Side-chain changes in a minibinder against a cupin

The target is a cupin from Actinomycetota: MTITSAEGTEAIHKAADDLPWAEMGGGNKLRLLQVNEREGLWIIENIFMAGFAVQQHRHTGPVWGYTVSGAWKYKEYDYVNRAGSFLYEPAGSIHTLTCIEDNTQVWFHMYGCNLNLDDSGNITSVSDGAGTLQAYLAMCEAQGLGVPNVIIN

The starting binder is: LLERLSENPRLDSLKNFFLFYFGGNADDPESRKIMKKAIKYFFKKNGKSPEAAREAIREADKLLDEFQ

This is the structural model for those sequences.
């Protein structure tokens, strides 16, 4: 087995260059920091541009969000996330992310998956850490960014 | 809740990623280009035929068109 080194108990550090920003179009970017598929853990960082939105979804597990810069919100709620904002999303929460300011940077620490919803509330697809890892690897390859050094447990 | 599965579950996960992020921006040609290149490189990396990649790209395009 390959996980027998001291890495099992040692801190793991990633420099800024170890995890490049993959382009998503329109200035939007994503990088994946960590995936543990067995535990359903995935940690991503996004850069969003104003007007960017994602499909409405339900989280099967809890989510923690930390806003580094900019401003974004969920359509369903009145509050706005700004630099320093801490967000806790209980398992089962439903929301639709929209971005208010250019270059909004957010950390998302997630367990479980996103059940993506149509306008009728039906599940149309599932997004998770494994799919995000495959997309991030493919985008980095296609964009000449090399193989990102994602923490994979 | 049953979703039709393709013959390649990793490709399905990749398509679901793009539906999630691009579904609200389905008319953005830059985002579509990024998706298509990523699918192409996914197939190339896995030793699949160019025709299989083109078919997967067509399917992903249709899903985004149907999304909105």
């Amino acid at each position: 087995m390959t996980i027998t080194s001291a890495e099992g108990t040692e801190a793991i550090h990633k420099a800024a260059d170890d995890l490049p920003w993959a382009e998503m179009g329109g200035g939007n970017k994503l990088r994946l920091l960590q995936v543990n598929e067995r535990e359903g853990l995935w940690i991503i960082e996004n850069i969003f541009m104003a007007g960017f939105a994602v499909q409405q979804h339900r989280h099967t597990g809890p989510v923690w969000g930390y806003t580094v810069s900019g401003a974004w919100k969920y359509k369903e709620y009145d509050y706005v996330n700004r630099a320093g904002s801490f967000l806790y999303e209980p398992a089962g929460s439903i929301h639709t992310l929209t971005c208010i300011e250019d270059n909004t940077q957010v950390w998302f620490h997630m367990y479980g998956c996103n059940l993506n919803l149509d306008d009728s509330g039906n599940i149309t697809s599932v997004s998770d850490g494994a799919g995000t890892l495959q997309a991030y690897l493919a985008m980095c390859e296609a964009q000449g960014l090399g193989v990102p050094n994602v923490i994979i447990n | 809740l049953l979703e039709r599965l393709s013959e390649n579950p990793r490709l399905d996960s990749l398509k679901n990623f793009f539906l999630f992020y691009f579904g609200g921006n389905a008319d953005d040609p830059e985002s579509r280009k990024i998706m298509k290149k990523a699918i192409k490189y996914f197939f190339k990396k896995n030793g699949k035929s160019p025709e299989a990649a083109r078919e997967a790209i067509r399917e992903a395009d249709k899903l985004l068109d149907e999304f909105q």

All structures and effects described here come from computer predictions of the interface, not from measurement.

What does F17K, in the binder's first helix, do to the starting design?

Result: Predicted affinity falls. Phe17 lies against the target's Met24, Leu30, Thr132, Ala135 and Met139, whereas lysine only grazes Gly131, Gln134 and Ala135, and the binder shifts position. This largely nonpolar patch probably suits a ring better than a charge. The starting design remains the template, meaning the best design so far, which is replaced only when a change improves on it.

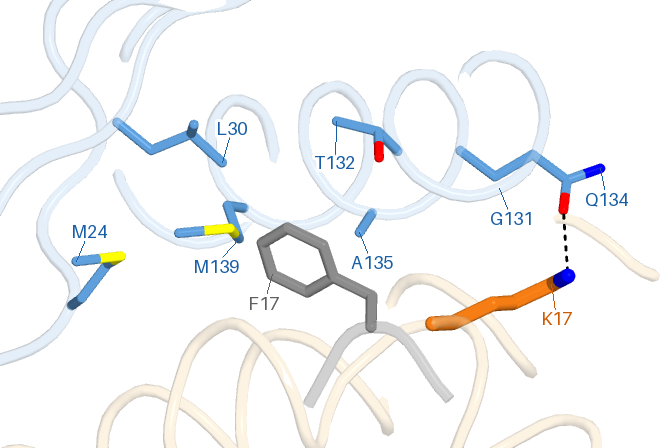
F17K near target Met24, Leu30 and Met139, with the old side chain gray, the new one orange and target residues blue. These views use one predicted model apiece and draw its polar contacts as dashes; some don't hold up in repeat predictions, and the text doesn't count them.

How does Y41A, in the second helix, compare with the template?

Result: Predicted binding is stronger, and the change is carried forward. Alanine meets the same target residues as tyrosine, Glu141 and Ala142, so the contacts do not explain the gain. A small side chain may fit more easily against this target helix.

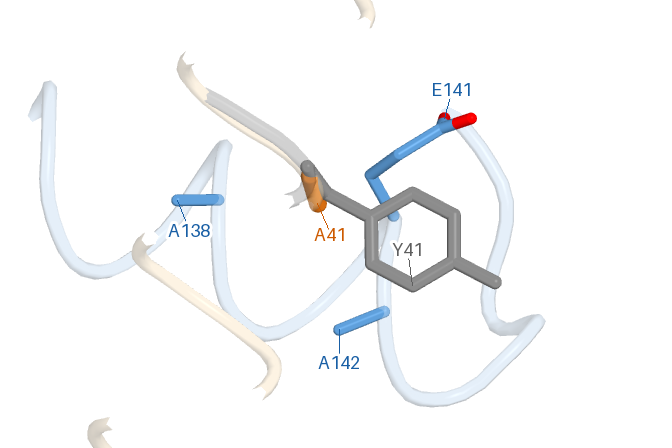
Y41A beside target Ala138, Glu141 and Ala142.

What follows from G24A, in the loop after the binder's first helix?

Result: Predicted affinity stays about level, so the template keeps glycine. Either residue only brushes target Ala53. The binder's Asn25 gains a contact with target Phe52, without evident benefit.

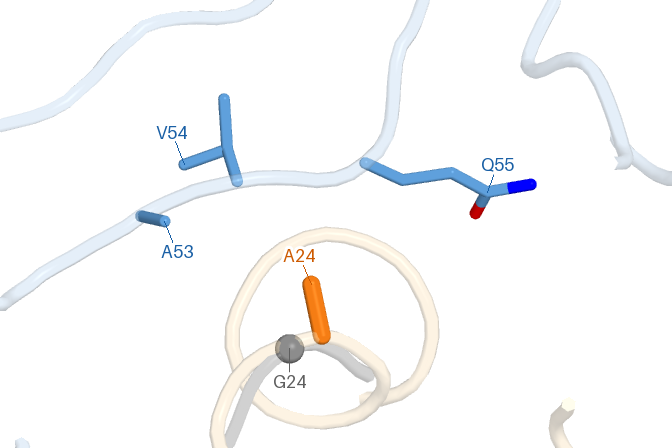
G24A near target Ala53, Val54 and Gln55.

What happens with F20L, in the first helix?

Result: Predicted affinity decreases. Phe20 rests against the target's Val54, His57 and Asn116, and its backbone hydrogen-bonds to that of target Gln55. Leucine retains only the Val54 contact, suggesting that it lacks the breadth to span this site.

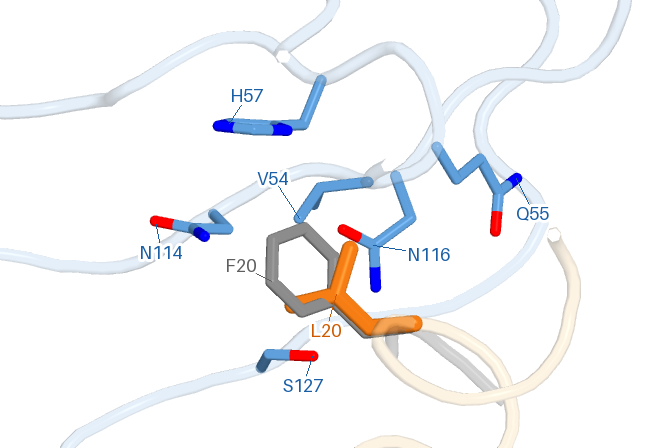
F20L among target Val54, Gln55, His57 and Asn116.

Does L1F, at the binder's amino terminus, alter the prediction?

Result: Predicted binding is much the same, and the change is not kept. Leu1 has no consistent partner, while phenylalanine lies along the target from Ile123 to Val126. Added contact at a chain end need not make a better design.

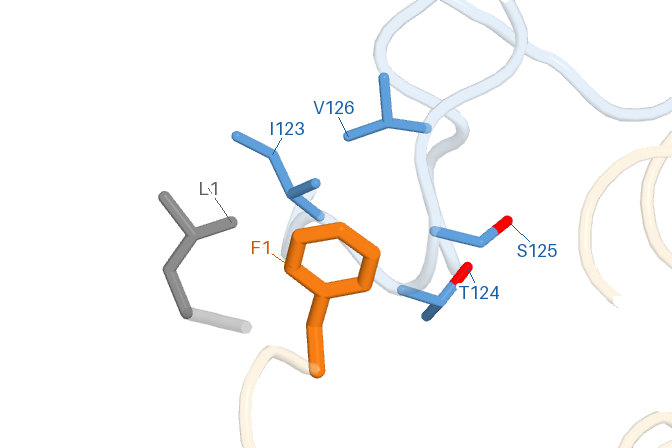
L1F by target Ile123 to Val126, with the old binder superimposed on the new pose.

What is the effect of F67V, in the third helix?

Result: Predicted affinity hardly moves. Phe67 touches target Gln55 and valine makes no lasting contact, so this interaction appears dispensable. The template stays as it is.

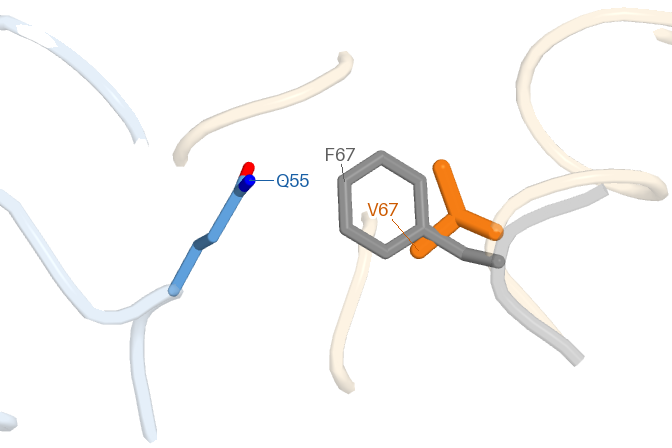
F67V near target Gln55.

How does the design with F18L, in the first helix, fare?

Result: Predicted affinity falls sharply. Phe18 presses against target Met139, but leucine finds no stable partner, and the binder's Tyr21 loses its contacts with target Leu30, Phe52 and Val54. The Phe18 ring may both cover the methionine and help hold its own helix in place.

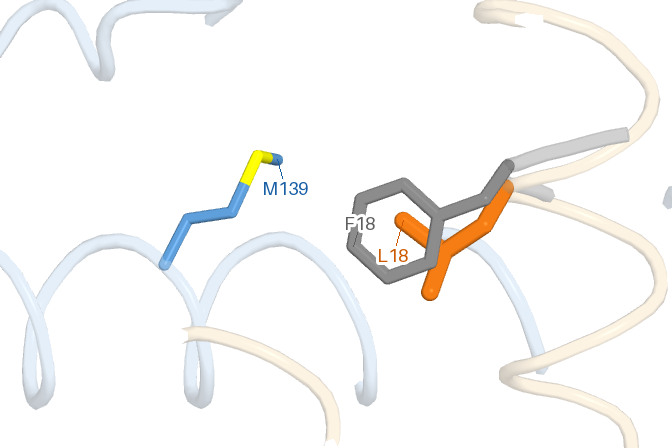
F18L near target Met139.

What does the first-helix change F20V do?

Result: Predicted binding is weaker. Of phenylalanine's target partners, valine keeps only Asn116. The binder's Asn16 also loses its hydrogen bond to the backbone of target Val126, and binder Tyr21 leaves target Val54. Like leucine, valine seems too small to stand in for the ring.

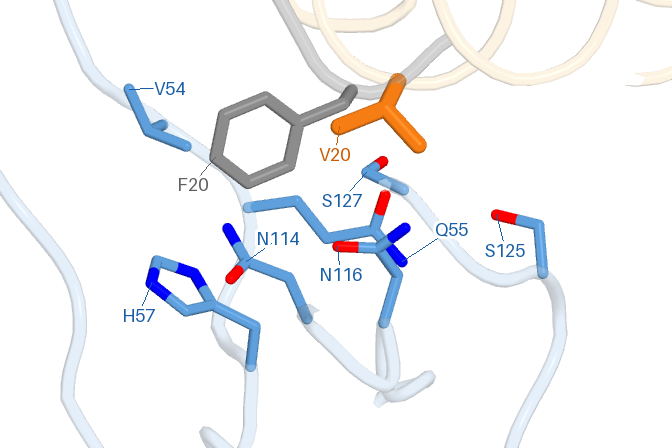
F20V among target Val54, His57 and Asn116.

What comes of F42V, in the second helix?

Result: Predicted affinity decreases. Phe42 only skims target Gln134 and Ala138, and valine skims Ala138 alone. However, binder Phe18 parts from target Met139, and binder Ala41 from target Ala142. The large ring may therefore support the neighbors that form the interface.

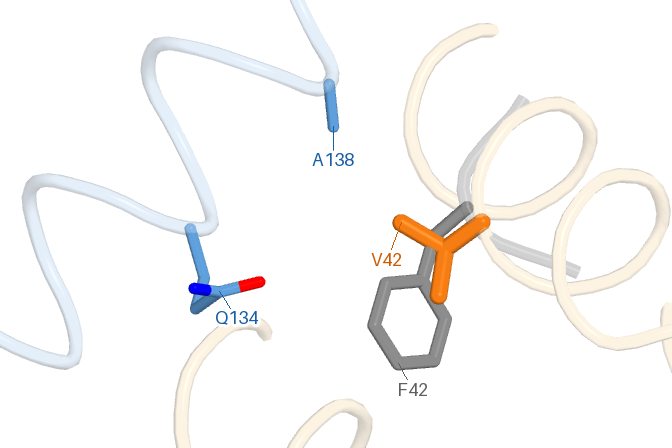
F42V beside target Gln134 and Ala138.

How does S13R, in the first helix, affect the design?

Result: Predicted affinity rises, and Arg13 joins Ala41 in the template. Serine scarcely reaches target Gly131, whereas arginine lies against Ala130 and Gly131 and forms a salt bridge with Asp128 in a target loop. Its length and positive charge probably both help.

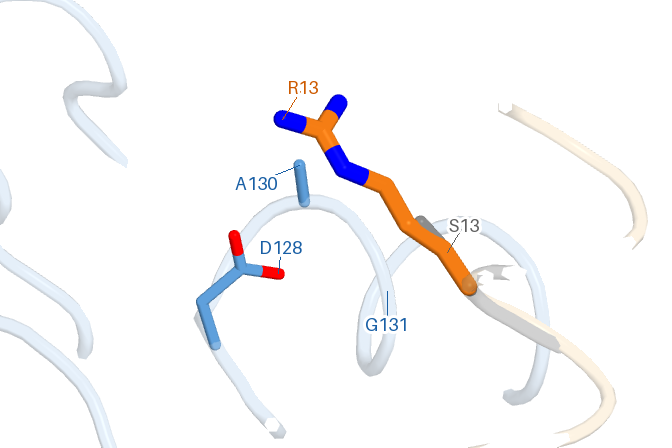
S13R with target Asp128, Ala130 and Gly131.

What does reversing a charge in the third helix with R54E do?

Result: Predicted binding is essentially unchanged, and the template retains arginine. Neither side chain makes a persistent contact with the target, which probably explains why the charge matters little.

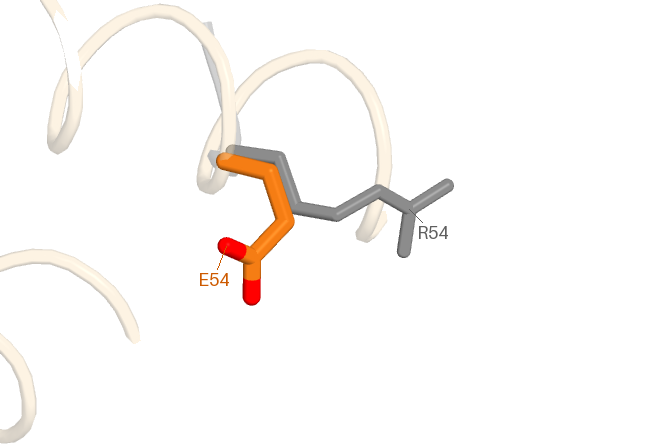
R54E, with no target residue close enough to be drawn.

What happens when the second helix carries I34H?

Result: Predicted binding is much weaker. Ile34 contacts the target's Glu23, Met24 and Met139. Histidine keeps the first two but trades Met139 for Gly25, and the salt bridge from binder Arg13 to target Asp128 disappears. New hydrogen bonds elsewhere do not compensate. A polar ring is probably a poor fit between the two methionines.

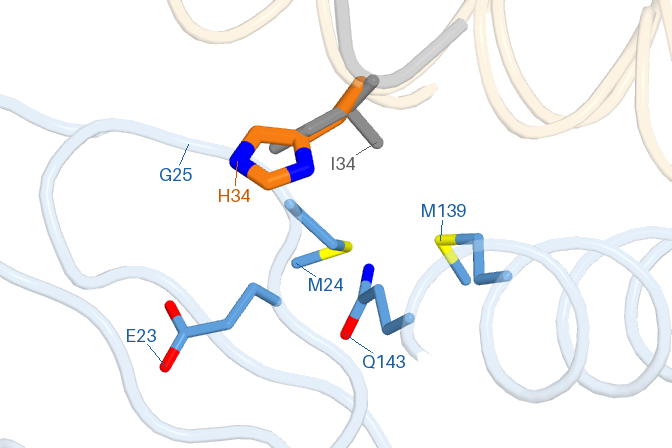
I34H among target Glu23, Met24, Gly25 and Met139.

How does F18Y, which adds a hydroxyl in the first helix, turn out?

Result: Predicted affinity falls. Where phenylalanine sits against target Met139, tyrosine only grazes it and Ala135. Binder Tyr21 loses target Leu30 and Val54, and binder Ile34 loses target Met139. As with leucine here, the disturbance spreads, suggesting that the position needs the shape of an unsubstituted ring.

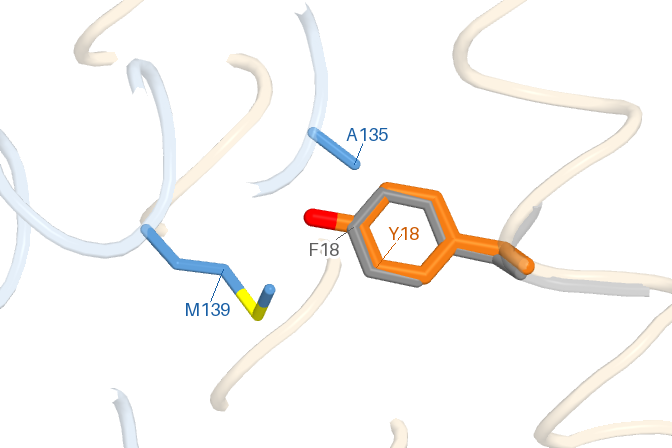
F18Y beside target Ala135 and Met139.

What does F20L do now that the template includes Arg13?

Result: Predicted affinity decreases steeply. Leucine again holds only target Val54, giving up His57, Asn116 and the backbone hydrogen bond with Gln55. The same contacts are lost as before, so they do not explain the larger penalty.

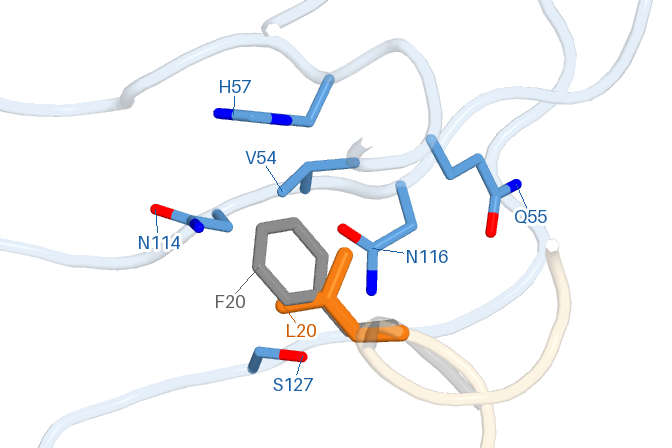
F20L with target Val54, Gln55, His57 and Asn116.

What is the outcome of A41S, in the second helix?

Result: Predicted binding is weaker. Alanine sits snugly against target Glu141 and Ala142, while serine makes only glancing contact with these and Ala138. Since alanine also outperforms tyrosine, the site seems to favor a residue both small and nonpolar. Serine's lower helix propensity may contribute.

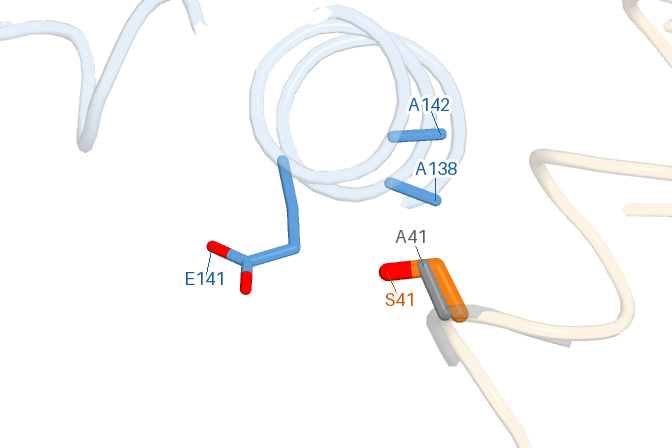
A41S beside target Ala138, Glu141 and Ala142.

How does K45L, one turn further along that helix, compare?

Result: Predicted affinity increases, and Leu45 enters the template alongside Arg13 and Ala41. Lysine has no regular partner, but leucine leans on target Glu141. Binder Lys44 now forms a salt bridge with that glutamate, and binder Ala41 adds target Ala138. Leucine may help this stretch of helix settle against the target.

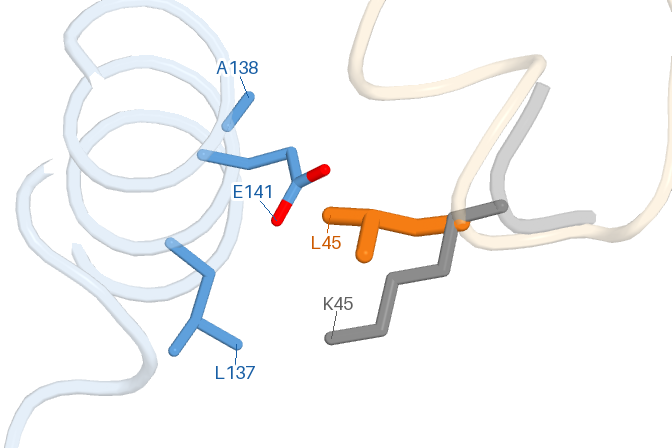
K45L near target Leu137, Ala138 and Glu141.

What follows from Y21M, in the first helix?

Result: There is a large fall in predicted affinity. Tyr21 reaches the target's Met24, Leu30, Phe52 and Val54, and methionine keeps only Met24 and Phe52. Binder Phe20 gains other contacts but loses its backbone hydrogen bond with target Gln55. A slim, flexible chain probably cannot fill this hydrophobic site as the ring does.

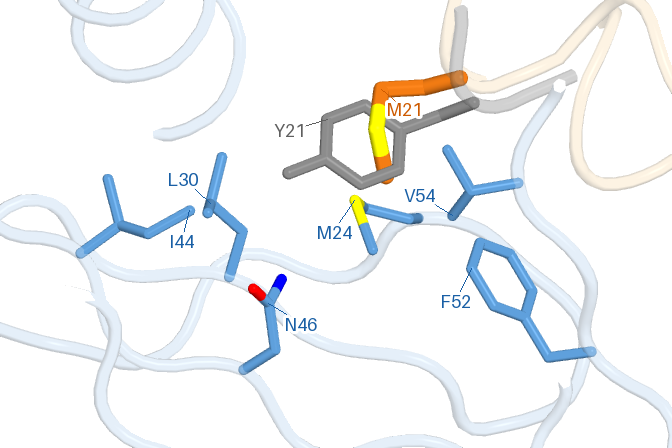
Y21M among target Met24, Leu30, Phe52 and Val54.

What does L14M, also in the first helix, do?

Result: Predicted affinity holds roughly steady, and leucine stays. Leu14 touches target Ala135, and methionine adds Gln134, while binder Arg13 loses target Gly131. Either nonpolar side chain appears adequate.

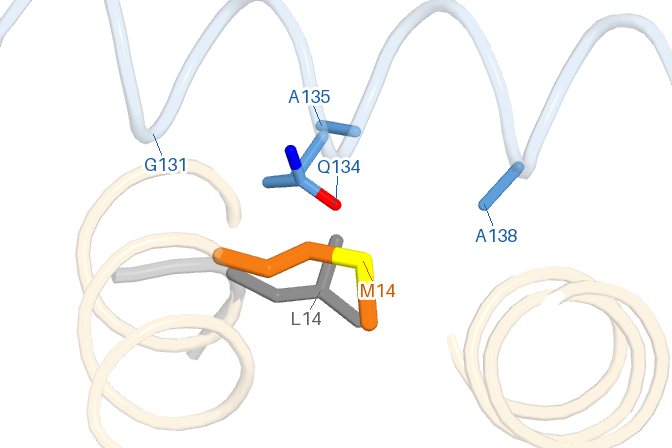
L14M beside target Gly131, Gln134 and Ala135.

How does the design with I34V, in the second helix, fare?

Result: Predicted binding is about equal to the template's, so isoleucine remains. Valine preserves the contacts with target Glu23, Met24 and Met139. Set beside histidine, this suggests that branched, nonpolar character matters more here than exact size.

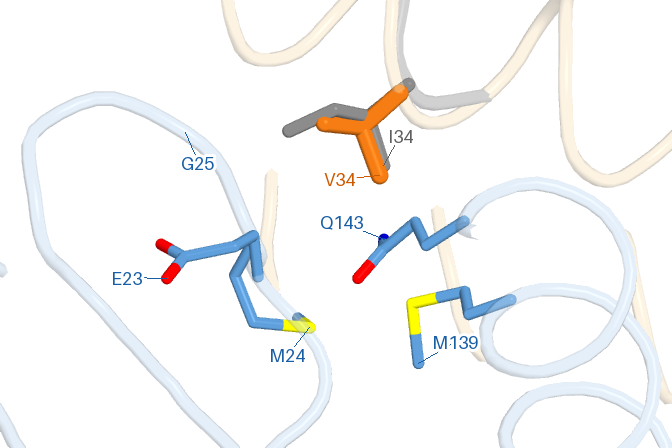
I34V among target Glu23, Met24 and Met139.

The best design overall combines S13R, Y41A and K45L, and its predicted binding is far stronger than that of the starting design, with a confidently modelled interface. Its sequence is: LLERLSENPRLDRLKNFFLFYFGGNADDPESRKIMKKAIKAFFKLNGKSPEAAREAIREADKLLDEFQ

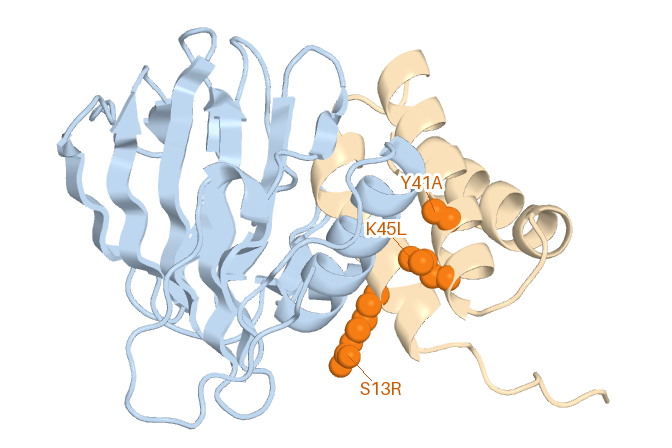
The final complex, with the target pale blue, the binder pale orange and side chains that differ from the start as orange spheres.

For this target, the predictions favor an aromatic core on the binder's first helix. Phe17 and Tyr21 cover the hydrophobic surface around target Met24 and Leu30, binder Phe18 meets target Met139, and binder Phe20 spans target Val54, Gln55 and His57. Beside this core, they favor arginine at binder position 13, within reach of target Asp128. On the second helix, the preferred residues are isoleucine or valine at 34, alanine at 41, a supporting phenylalanine at 42 and leucine at 45, with binder Lys44 pairing with target Glu141.

The predictions argue against replacing the core rings with aliphatic or charged side chains, adding a hydroxyl at binder position 18 or 41, placing histidine at 34, or shrinking the side chain at 42. The changes tried at binder positions 1, 14, 24, 54 and 67 make little difference to predicted affinity.